Q: What is the target?

A: It is a GxxExxY protein from the bacterial candidate phyla, paired here with a 66-residue minibinder.

Q: The target sequence is: MATNNTNKKHTVSVKVIYPELSYQIVGILFNAHKELGMYAREKQYGDYIEKALKENGVICEREFDIGGSGNIVDFLIENKIVLELKTVKEMPQDNFRQIQNYLQQTKKRLGILVNFQESHLQPKRIIRIDNV

The starting binder is: SPTDEELEEILKSMSPREIQVMENLLEKNEIDIKSMSDFQKVKALNSLLESQGGTIKQFMDFVRSQ

This is the structural model for those sequences.
Amino acid sequence: MATNNTNKKHTVSVKVIYPELSYQIVGILFNAHKELGMYAREKQYGDYIEKALKENGVICEREFDIGGSGNIVDFLIENKIVLELKTVKEMPQDNFRQIQNYLQQTKKRLGILVNFQESHLQPKRIIRIDNV
Amino acid sequence: SPTDEELEEILKSMSPREIQVMENLLEKNEIDIKSMSDFQKVKALNSLLESQGGTIKQFMDFVRSQ
Repeated sequence: MATNNTNKKHTVSVKVIYPELSYQIVGILFNAHKELGMYAREKQYGDYIEKALKENGVICEREFDIGGSGNIVDFLIENKIVLELKTVKEMPQDNFRQIQNYLQQTKKRLGILVNFQESHLQPKRIIRIDNV
Repeated sequence: SPTDEELEEILKSMSPREIQVMENLLEKNEIDIKSMSDFQKVKALNSLLESQGGTIKQFMDFVRSQ
């Protein structure tokens, strides 16, 4: 019995994919929420975020159409991170499935989902599930 | 957060394909699973998903819908 390994296996050290870019994006999201409050329109958060990304030299594509399917992600950042913005009272239960589908279709490893209509912003980092 | 008993029931319900998908996700997140039992892998998966704002139920629903 490998007792040393057993004691440590209940705690998983999660490594953040693209840690510097991810941290930078999340900082911009918190600043957008601070400056615009929780009841702005989604376009206003998008405009703020796009401006902040550009001011920091971060390349982004806004309203990115995935493969002509009509599936449009709000941002593709540095060709690495999918960012989805919401401004809803309650997050739909299918958001996790939707983001997973986007990650598979874009072949990106990381998505960030954020709902600005919250008093305390809680961006969620979502890693692509690869099927077999 | 699910109890150990709930996670064990989830493990019992998993097909070999679903176990493989779980293992692949853990490995792609640089989690060393080679010395883990299947139950230890399910616990690691739950922790990973919670850190990402998801649930193990959402993971199972997504994989089963593929």

Where do they meet?

A: Mainly along the target's last strand and tail, Arg125 to Val132, and a target helix bearing Phe96, Arg97 and Gln100. All structures and binding effects here are computed predictions, presumably reasonable but not measured.

Q: The start is our first working design. Binder Lys43 grazes target His10. Is it true that Lys43 to Gln leaves binding unaffected?

A: Yes, predicted binding is essentially unaffected. Gln keeps the same marginal contact.

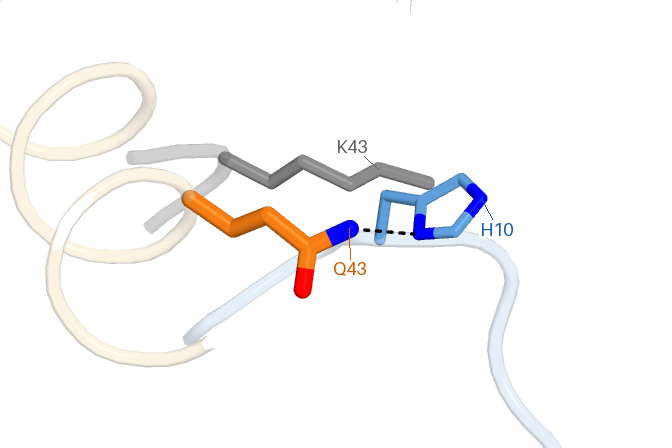
Lys43 to Gln near target His10, with the old side chain gray, the new orange and the target blue. Dashes in these pictures mark polar contacts in a single prediction; the text follows the consensus of the predictions, so the two can differ.

Q: Binder Ile31 rests on target Val12. Does Ile31 to Phe reduce affinity?

A: No, predicted affinity holds. The ring meets the same valine and finds no new partner.

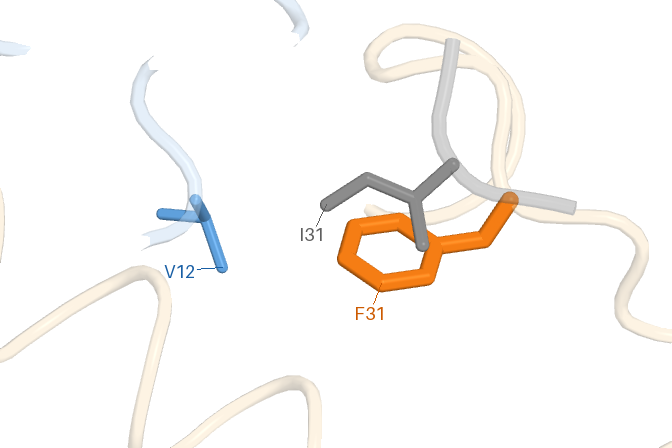
Ile31 to Phe beside target Val12.

Q: Binder Glu30 forms a salt bridge with target Lys15, Gly53 skims target Lys124 and Arg125, and Gln66 meets target Asn131. Do Glu30 to Tyr, Gly53 to Lys and Gln66 to His improve binding?

A: No, predicted binding worsens. The mutant cannot be placed reliably, so contacts offer no explanation.

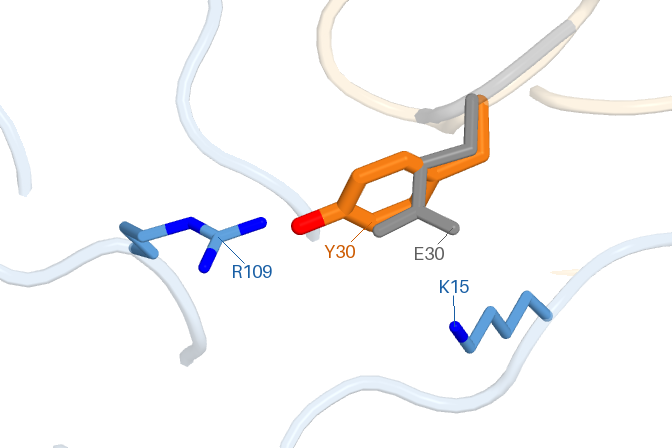
Glu30 to Tyr, overlaid on the earlier pose, with target Lys15 and Arg109.

Q: Binder Asn29 touches target Ile127, Gln52 target Arg125 and Ile127, and Phe59 target Ile129. What do Asn29 to Ser, Gln52 to Arg and Phe59 to Tyr do to affinity?

A: They reduce predicted affinity. The docking is uncertain, and no single substitution can be blamed.

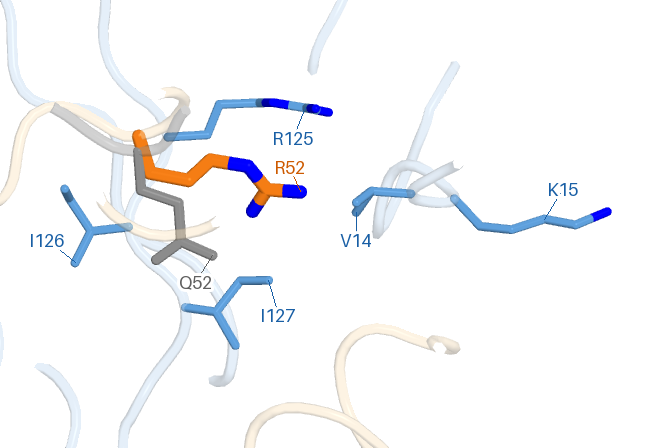
Gln52 to Arg near target Arg125, Ile126 and Ile127.

Q: Back beside target His10, the Lys43 to Glu mutant binds about as well as the working design. True or false?

A: True, as modelled. Glu has no lasting target contact. Positive, neutral and negative side chains fare alike, suggesting a peripheral position.

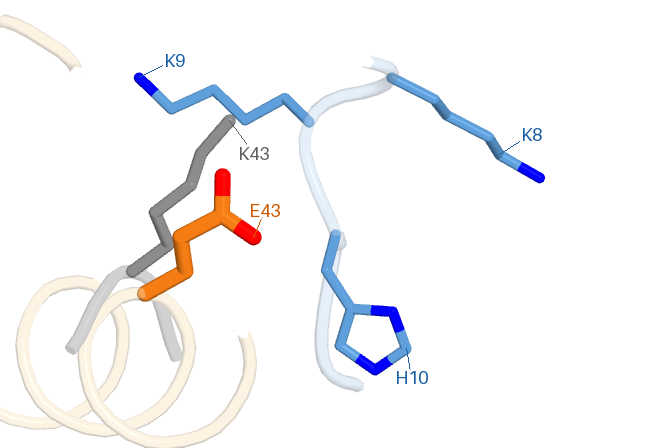
Lys43 to Glu with target Lys8, Lys9 and His10.

Q: Binder Asn29 touches target Ile127, while Met36 has no regular partner. Would Asn29 to Trp with Met36 to Gln leave binding unaffected?

A: Essentially yes, by prediction. Trp adds target Val14 and Ile17 to its contacts, and Gln36 stays free. More contact need not bring a gain.

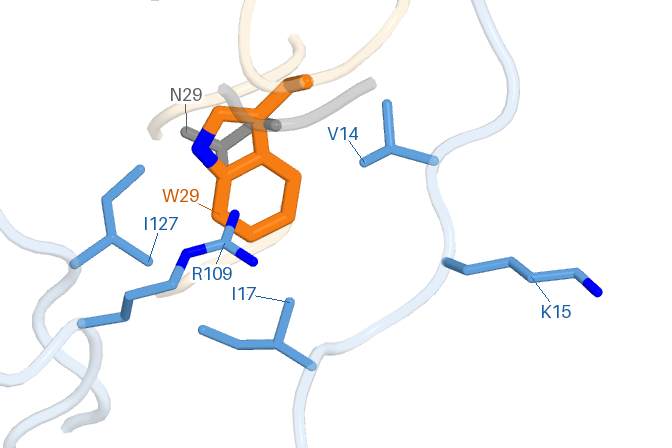
Asn29 to Trp among target Val14, Ile17 and Ile127.

Q: Binder Val21 meets target Asn131 and Val132, Gly53 skims the target strand, and Phe59 touches target Ile129. Do Val21 to Lys, Gly53 to Tyr and Phe59 to Leu reduce affinity?

A: Yes, predicted affinity falls. Without a dependable pose, the cause stays open.

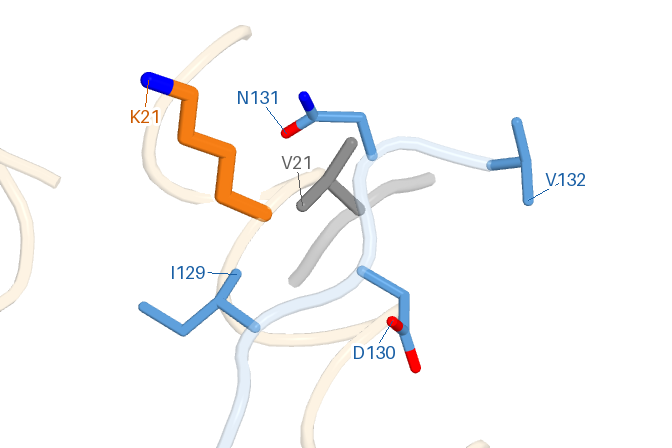
Val21 to Lys near target Asn131 and Val132.

Q: Binder Leu25 lies against target Ile127 and Ile129. Does Leu25 to Tyr make the binder stick better?

A: Yes, predicted binding improves greatly, and this becomes the working design. Tyr keeps both contacts and hydrogen-bonds to the backbone of target Ile127. It probably suits this strand by covering nonpolar side chains while satisfying an exposed backbone group.

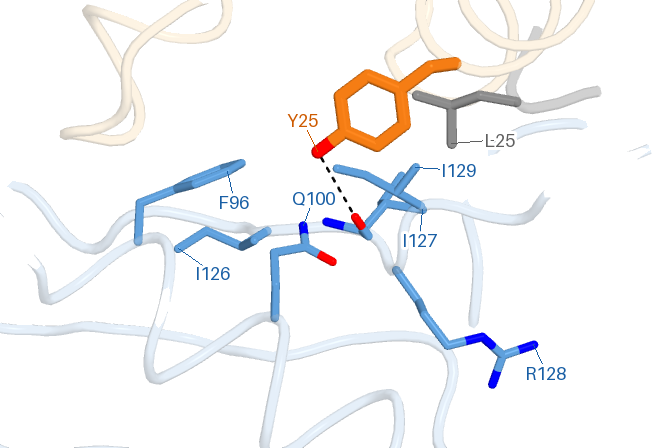
Leu25 to Tyr with target Phe96, Ile127 and Ile129.

Q: Binder Tyr25 now holds that strand, and Val63 brushes target Ile129 and Asn131. What do Tyr25 to Val and Val63 to Thr do?

A: They sharply reduce predicted affinity, leaving no reliable pose. Losing the tyrosine is a plausible cause, though this pair does not isolate it.

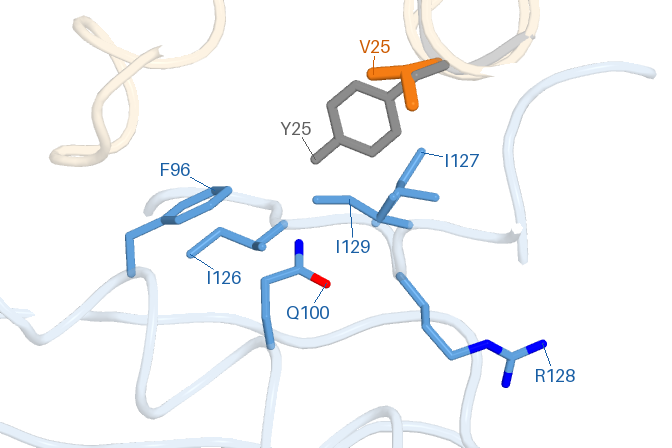
Tyr25 to Val, overlaid on the earlier pose, with target Ile127 and Ile129.

Q: Binder Arg17 hydrogen-bonds to target Asn131 and touches target Val132. Gln66 and, faintly, Val63 also meet that asparagine. Arg17 to Tyr, Val63 to His and Gln66 to Thr leave binding about equal. True or false?

A: False; the mutant is predicted to bind worse. Tyr17 hydrogen-bonds to the backbone of target Val132 and His63 to target Asn131, but Thr66 disengages and binder Val21 loses that asparagine. The new bonds apparently fail to compensate.

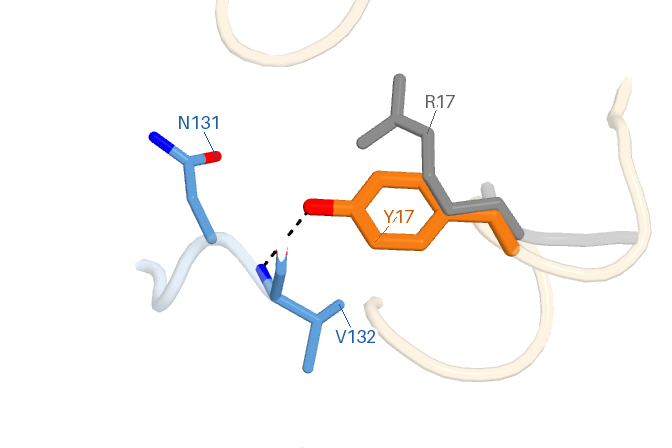
Arg17 to Tyr beside target Asn131 and Val132.

Q: Binder Gln58 touches target Phe96, which Gly54 grazes, and Phe62 contacts target Arg97, Gln100, Asn101 and Ile129. Would Gly54 to Ile, Gln58 to Glu and Phe62 to His leave binding unaffected?

A: No, predicted binding drops steeply. The placement is too uncertain to show why.

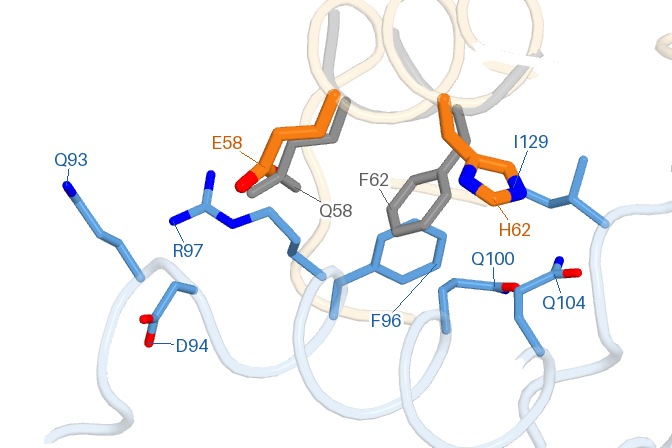
Phe62 to His and Gln58 to Glu, overlaid on the earlier pose, near target Phe96 and Arg97.

Q: Binder Tyr25 bonds to the target strand and covers its Ile127 and Ile129. Does Tyr25 to Thr alone reduce affinity?

A: Yes, predicted affinity falls greatly. The pose shifts, and Thr only brushes target Ile129 and Asp130. Despite its hydroxyl, it seems too short to replace tyrosine's bond or packing.

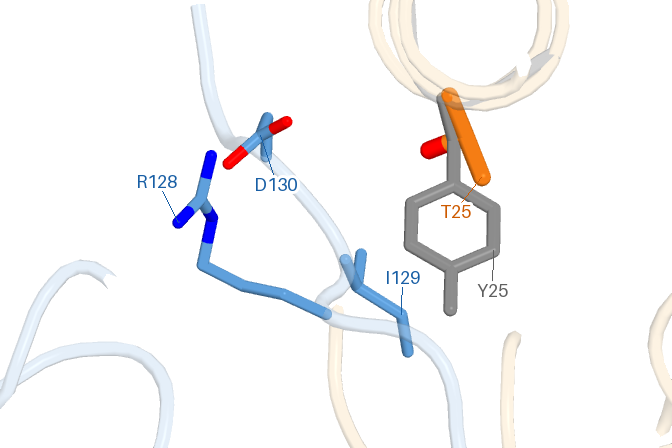
Tyr25 to Thr near target Ile129 and Asp130, with the old binder overlaid on the new pose.

Q: Binder Gln52 now rests on target Phe96 and Ile126. Does Gln52 to Ser improve binding?

A: No, modelled binding worsens. Ser hydrogen-bonds to the backbone of target Arg125 but loses both earlier contacts, suggesting that reach matters here.

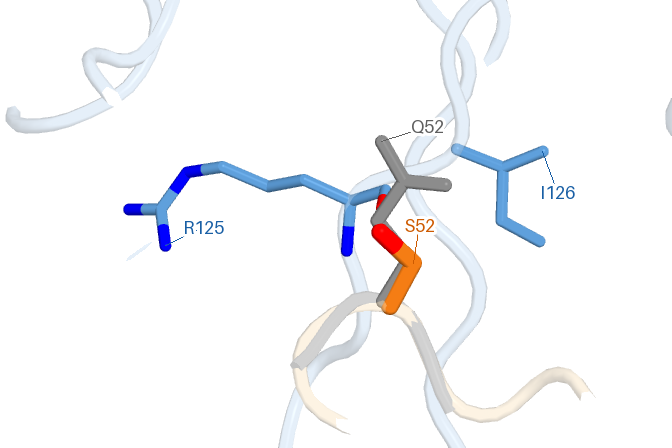
Gln52 to Ser near target Arg125 and Ile126, with the old binder overlaid on the new pose.

Q: Binder Arg17 holds target Asn131 and Val132, and Val63 brushes the same tail. What do Arg17 to Glu and Val63 to Ile do to affinity?

A: They greatly reduce it in the prediction. The binder docks differently, with Glu17 on target Lys15 and Ile63 at target Tyr23 and Arg125. The charge reversal may disfavor the original site, but its effect is not isolated.

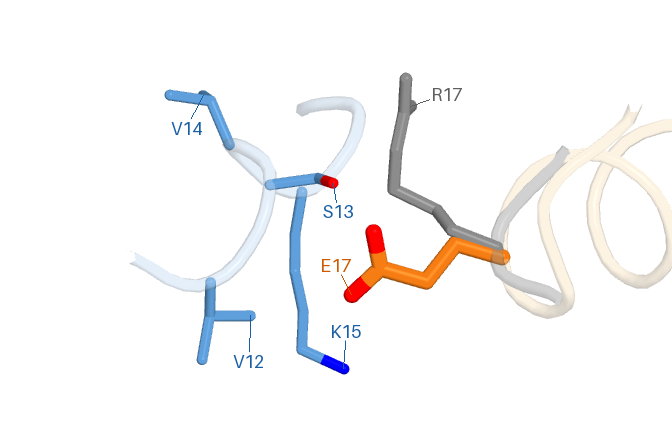
Arg17 to Glu near target Val14 and Lys15, with the old binder overlaid on the new pose.

Q: Binder Val21 touches target Asn131 and Val132, Glu30 now meets target Val16, and Phe62 spans the target's helix and Ile129. Val21 to Leu, Glu30 to Asp and Phe62 to Ile leave binding about equal. True or false?

A: False; predicted binding improves, and all three enter the working design. Leu21 keeps target Asn131, and Asp30 has no stable partner. Ile62 keeps target Gln100 and Ile129, and its backbone hydrogen-bonds to target Asn131. That bond may help, but the credit belongs to the set.

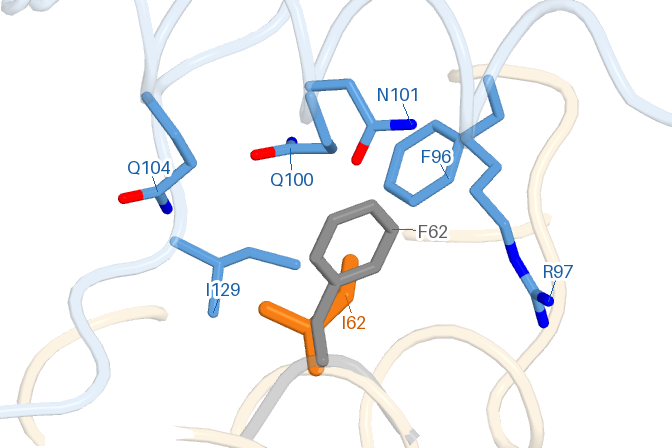
Phe62 to Ile among target Phe96, Gln100 and Ile129.

Q: Binder Gly53 skims target Gln93, Phe96 and Lys124, while Asp61 forms a salt bridge with target Arg97. Would Gly53 to Pro with Asp61 to Asn leave binding unaffected?

A: No, predicted binding drops sharply. Pro grazes target Phe96 and Leu113, and Asn hardly reaches target Arg97. The lost charge pair, a stiffened loop or both could be responsible.

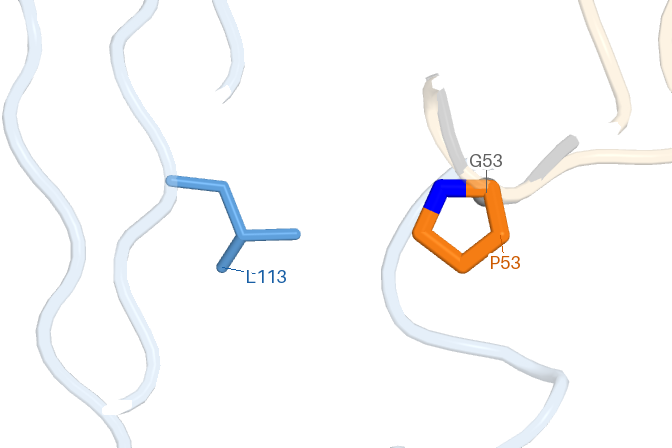
Gly53 to Pro near target Leu113.

Q: Binder Gln20 now lacks a steady partner, and Leu21 touches target Asn131. Do Gln20 to Arg and Leu21 to Val reduce affinity?

A: No, they raise predicted affinity, and both join the working design. Arg20 brushes target Val132, and Val21 keeps target Asn131. The benefit may be indirect, since binder Asn24 gains target Val132 and Ile62 gains target Phe96.

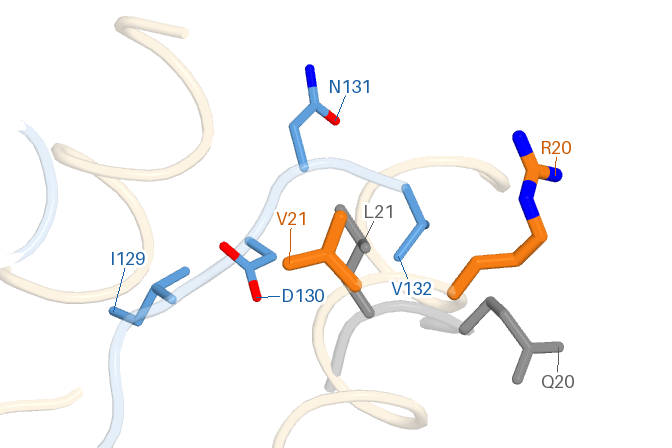
Gln20 to Arg and Leu21 to Val beside target Asn131 and Val132.

Q: Binder Leu49 leans on target Phe96. Does Leu49 to Trp make the binder stick better?

A: No, predicted binding is far worse. Trp reaches target Phe96 and Ile129, but binder Gln52, Gln58 and Gln66 lose packing against target Ile126, Phe96 and Asn131, respectively. Its bulk probably disturbs the surrounding fit.

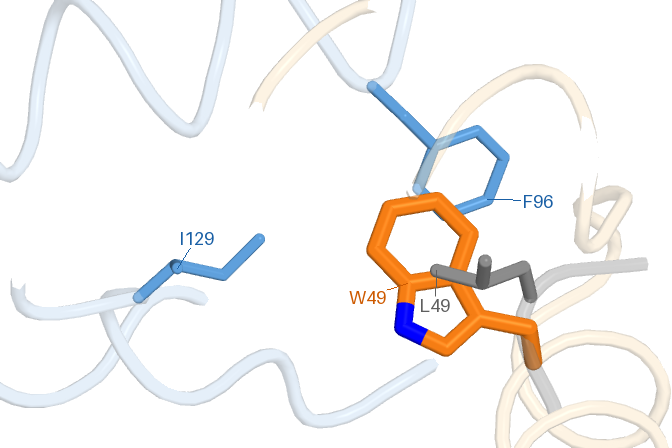
Leu49 to Trp with target Phe96 and Ile129.

Q: Binder Lys28 touches target Ile127 and pairs with target Asp130, Asp30 grazes target Val14, and Gln58 meets target Phe96 and the backbone of target Gln93. Lys28 to Ser, Asp30 to Glu and Gln58 to Asp leave binding about equal. True or false?

A: True, as predicted, so the working design stays. Ser28 loses the salt bridge, while Asp58 forms one with target Arg97 and Glu30 hydrogen-bonds to the backbone of target Val16. Gains and losses may cancel.

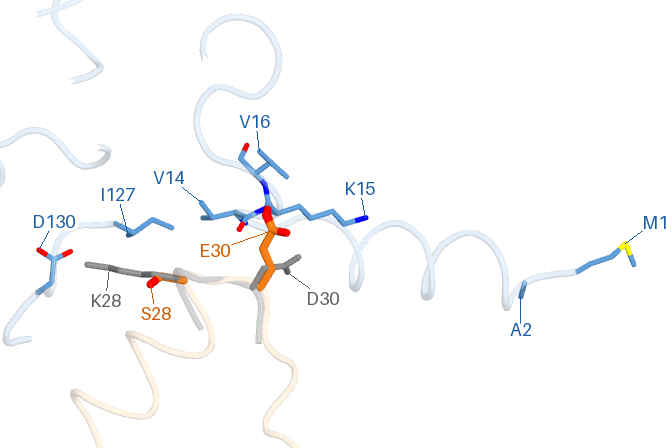
Asp30 to Glu and Lys28 to Ser with target Lys15, Val16, Ile127 and Asp130.

Q: Which design is best overall?

A: The one carrying Gln20 to Arg, Leu25 to Tyr, Glu30 to Asp and Phe62 to Ile. It is predicted to bind far better than the start, with a confidently modelled interface: SPTDEELEEILKSMSPREIRVMENYLEKNDIDIKSMSDFQKVKALNSLLESQGGTIKQFMDIVRSQ

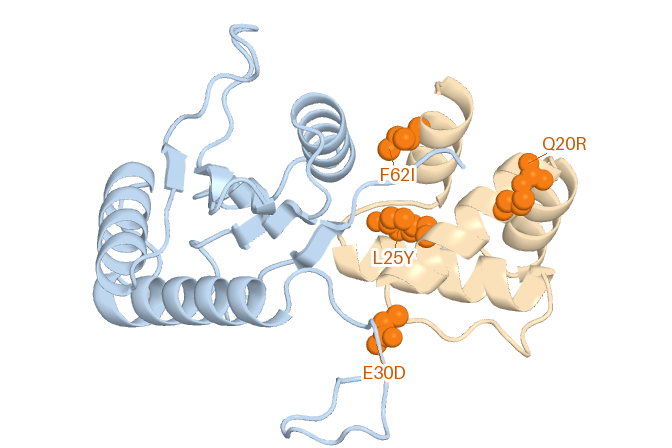
The final complex, with the target pale blue, the binder pale orange and side chains that differ from the start as orange spheres.

Q: What does this target want from a binder?

A: Most clearly, the predictions favor tyrosine at binder position 25, covering target Ile127 and Ile129 while bonding to the strand's backbone. Around it they favor nonpolar Leu49, Phe59 and Ile62 over the patch formed by target Phe96 and Ile129, with Gln52 and Gln58 combining packing and bonds to the target backbone. Binder Arg17 and Gln66 hydrogen-bond to the target's tail, while Lys28 and Asp61 complement target Asp130 and Arg97.

Binder positions 31 and 43 tolerate the substitutions tried. The predictions disfavor short side chains at 25 and 52 and tryptophan at 49. Glu17, Pro53 and Asn61 in the binder also warrant caution, though each appears only alongside another substitution.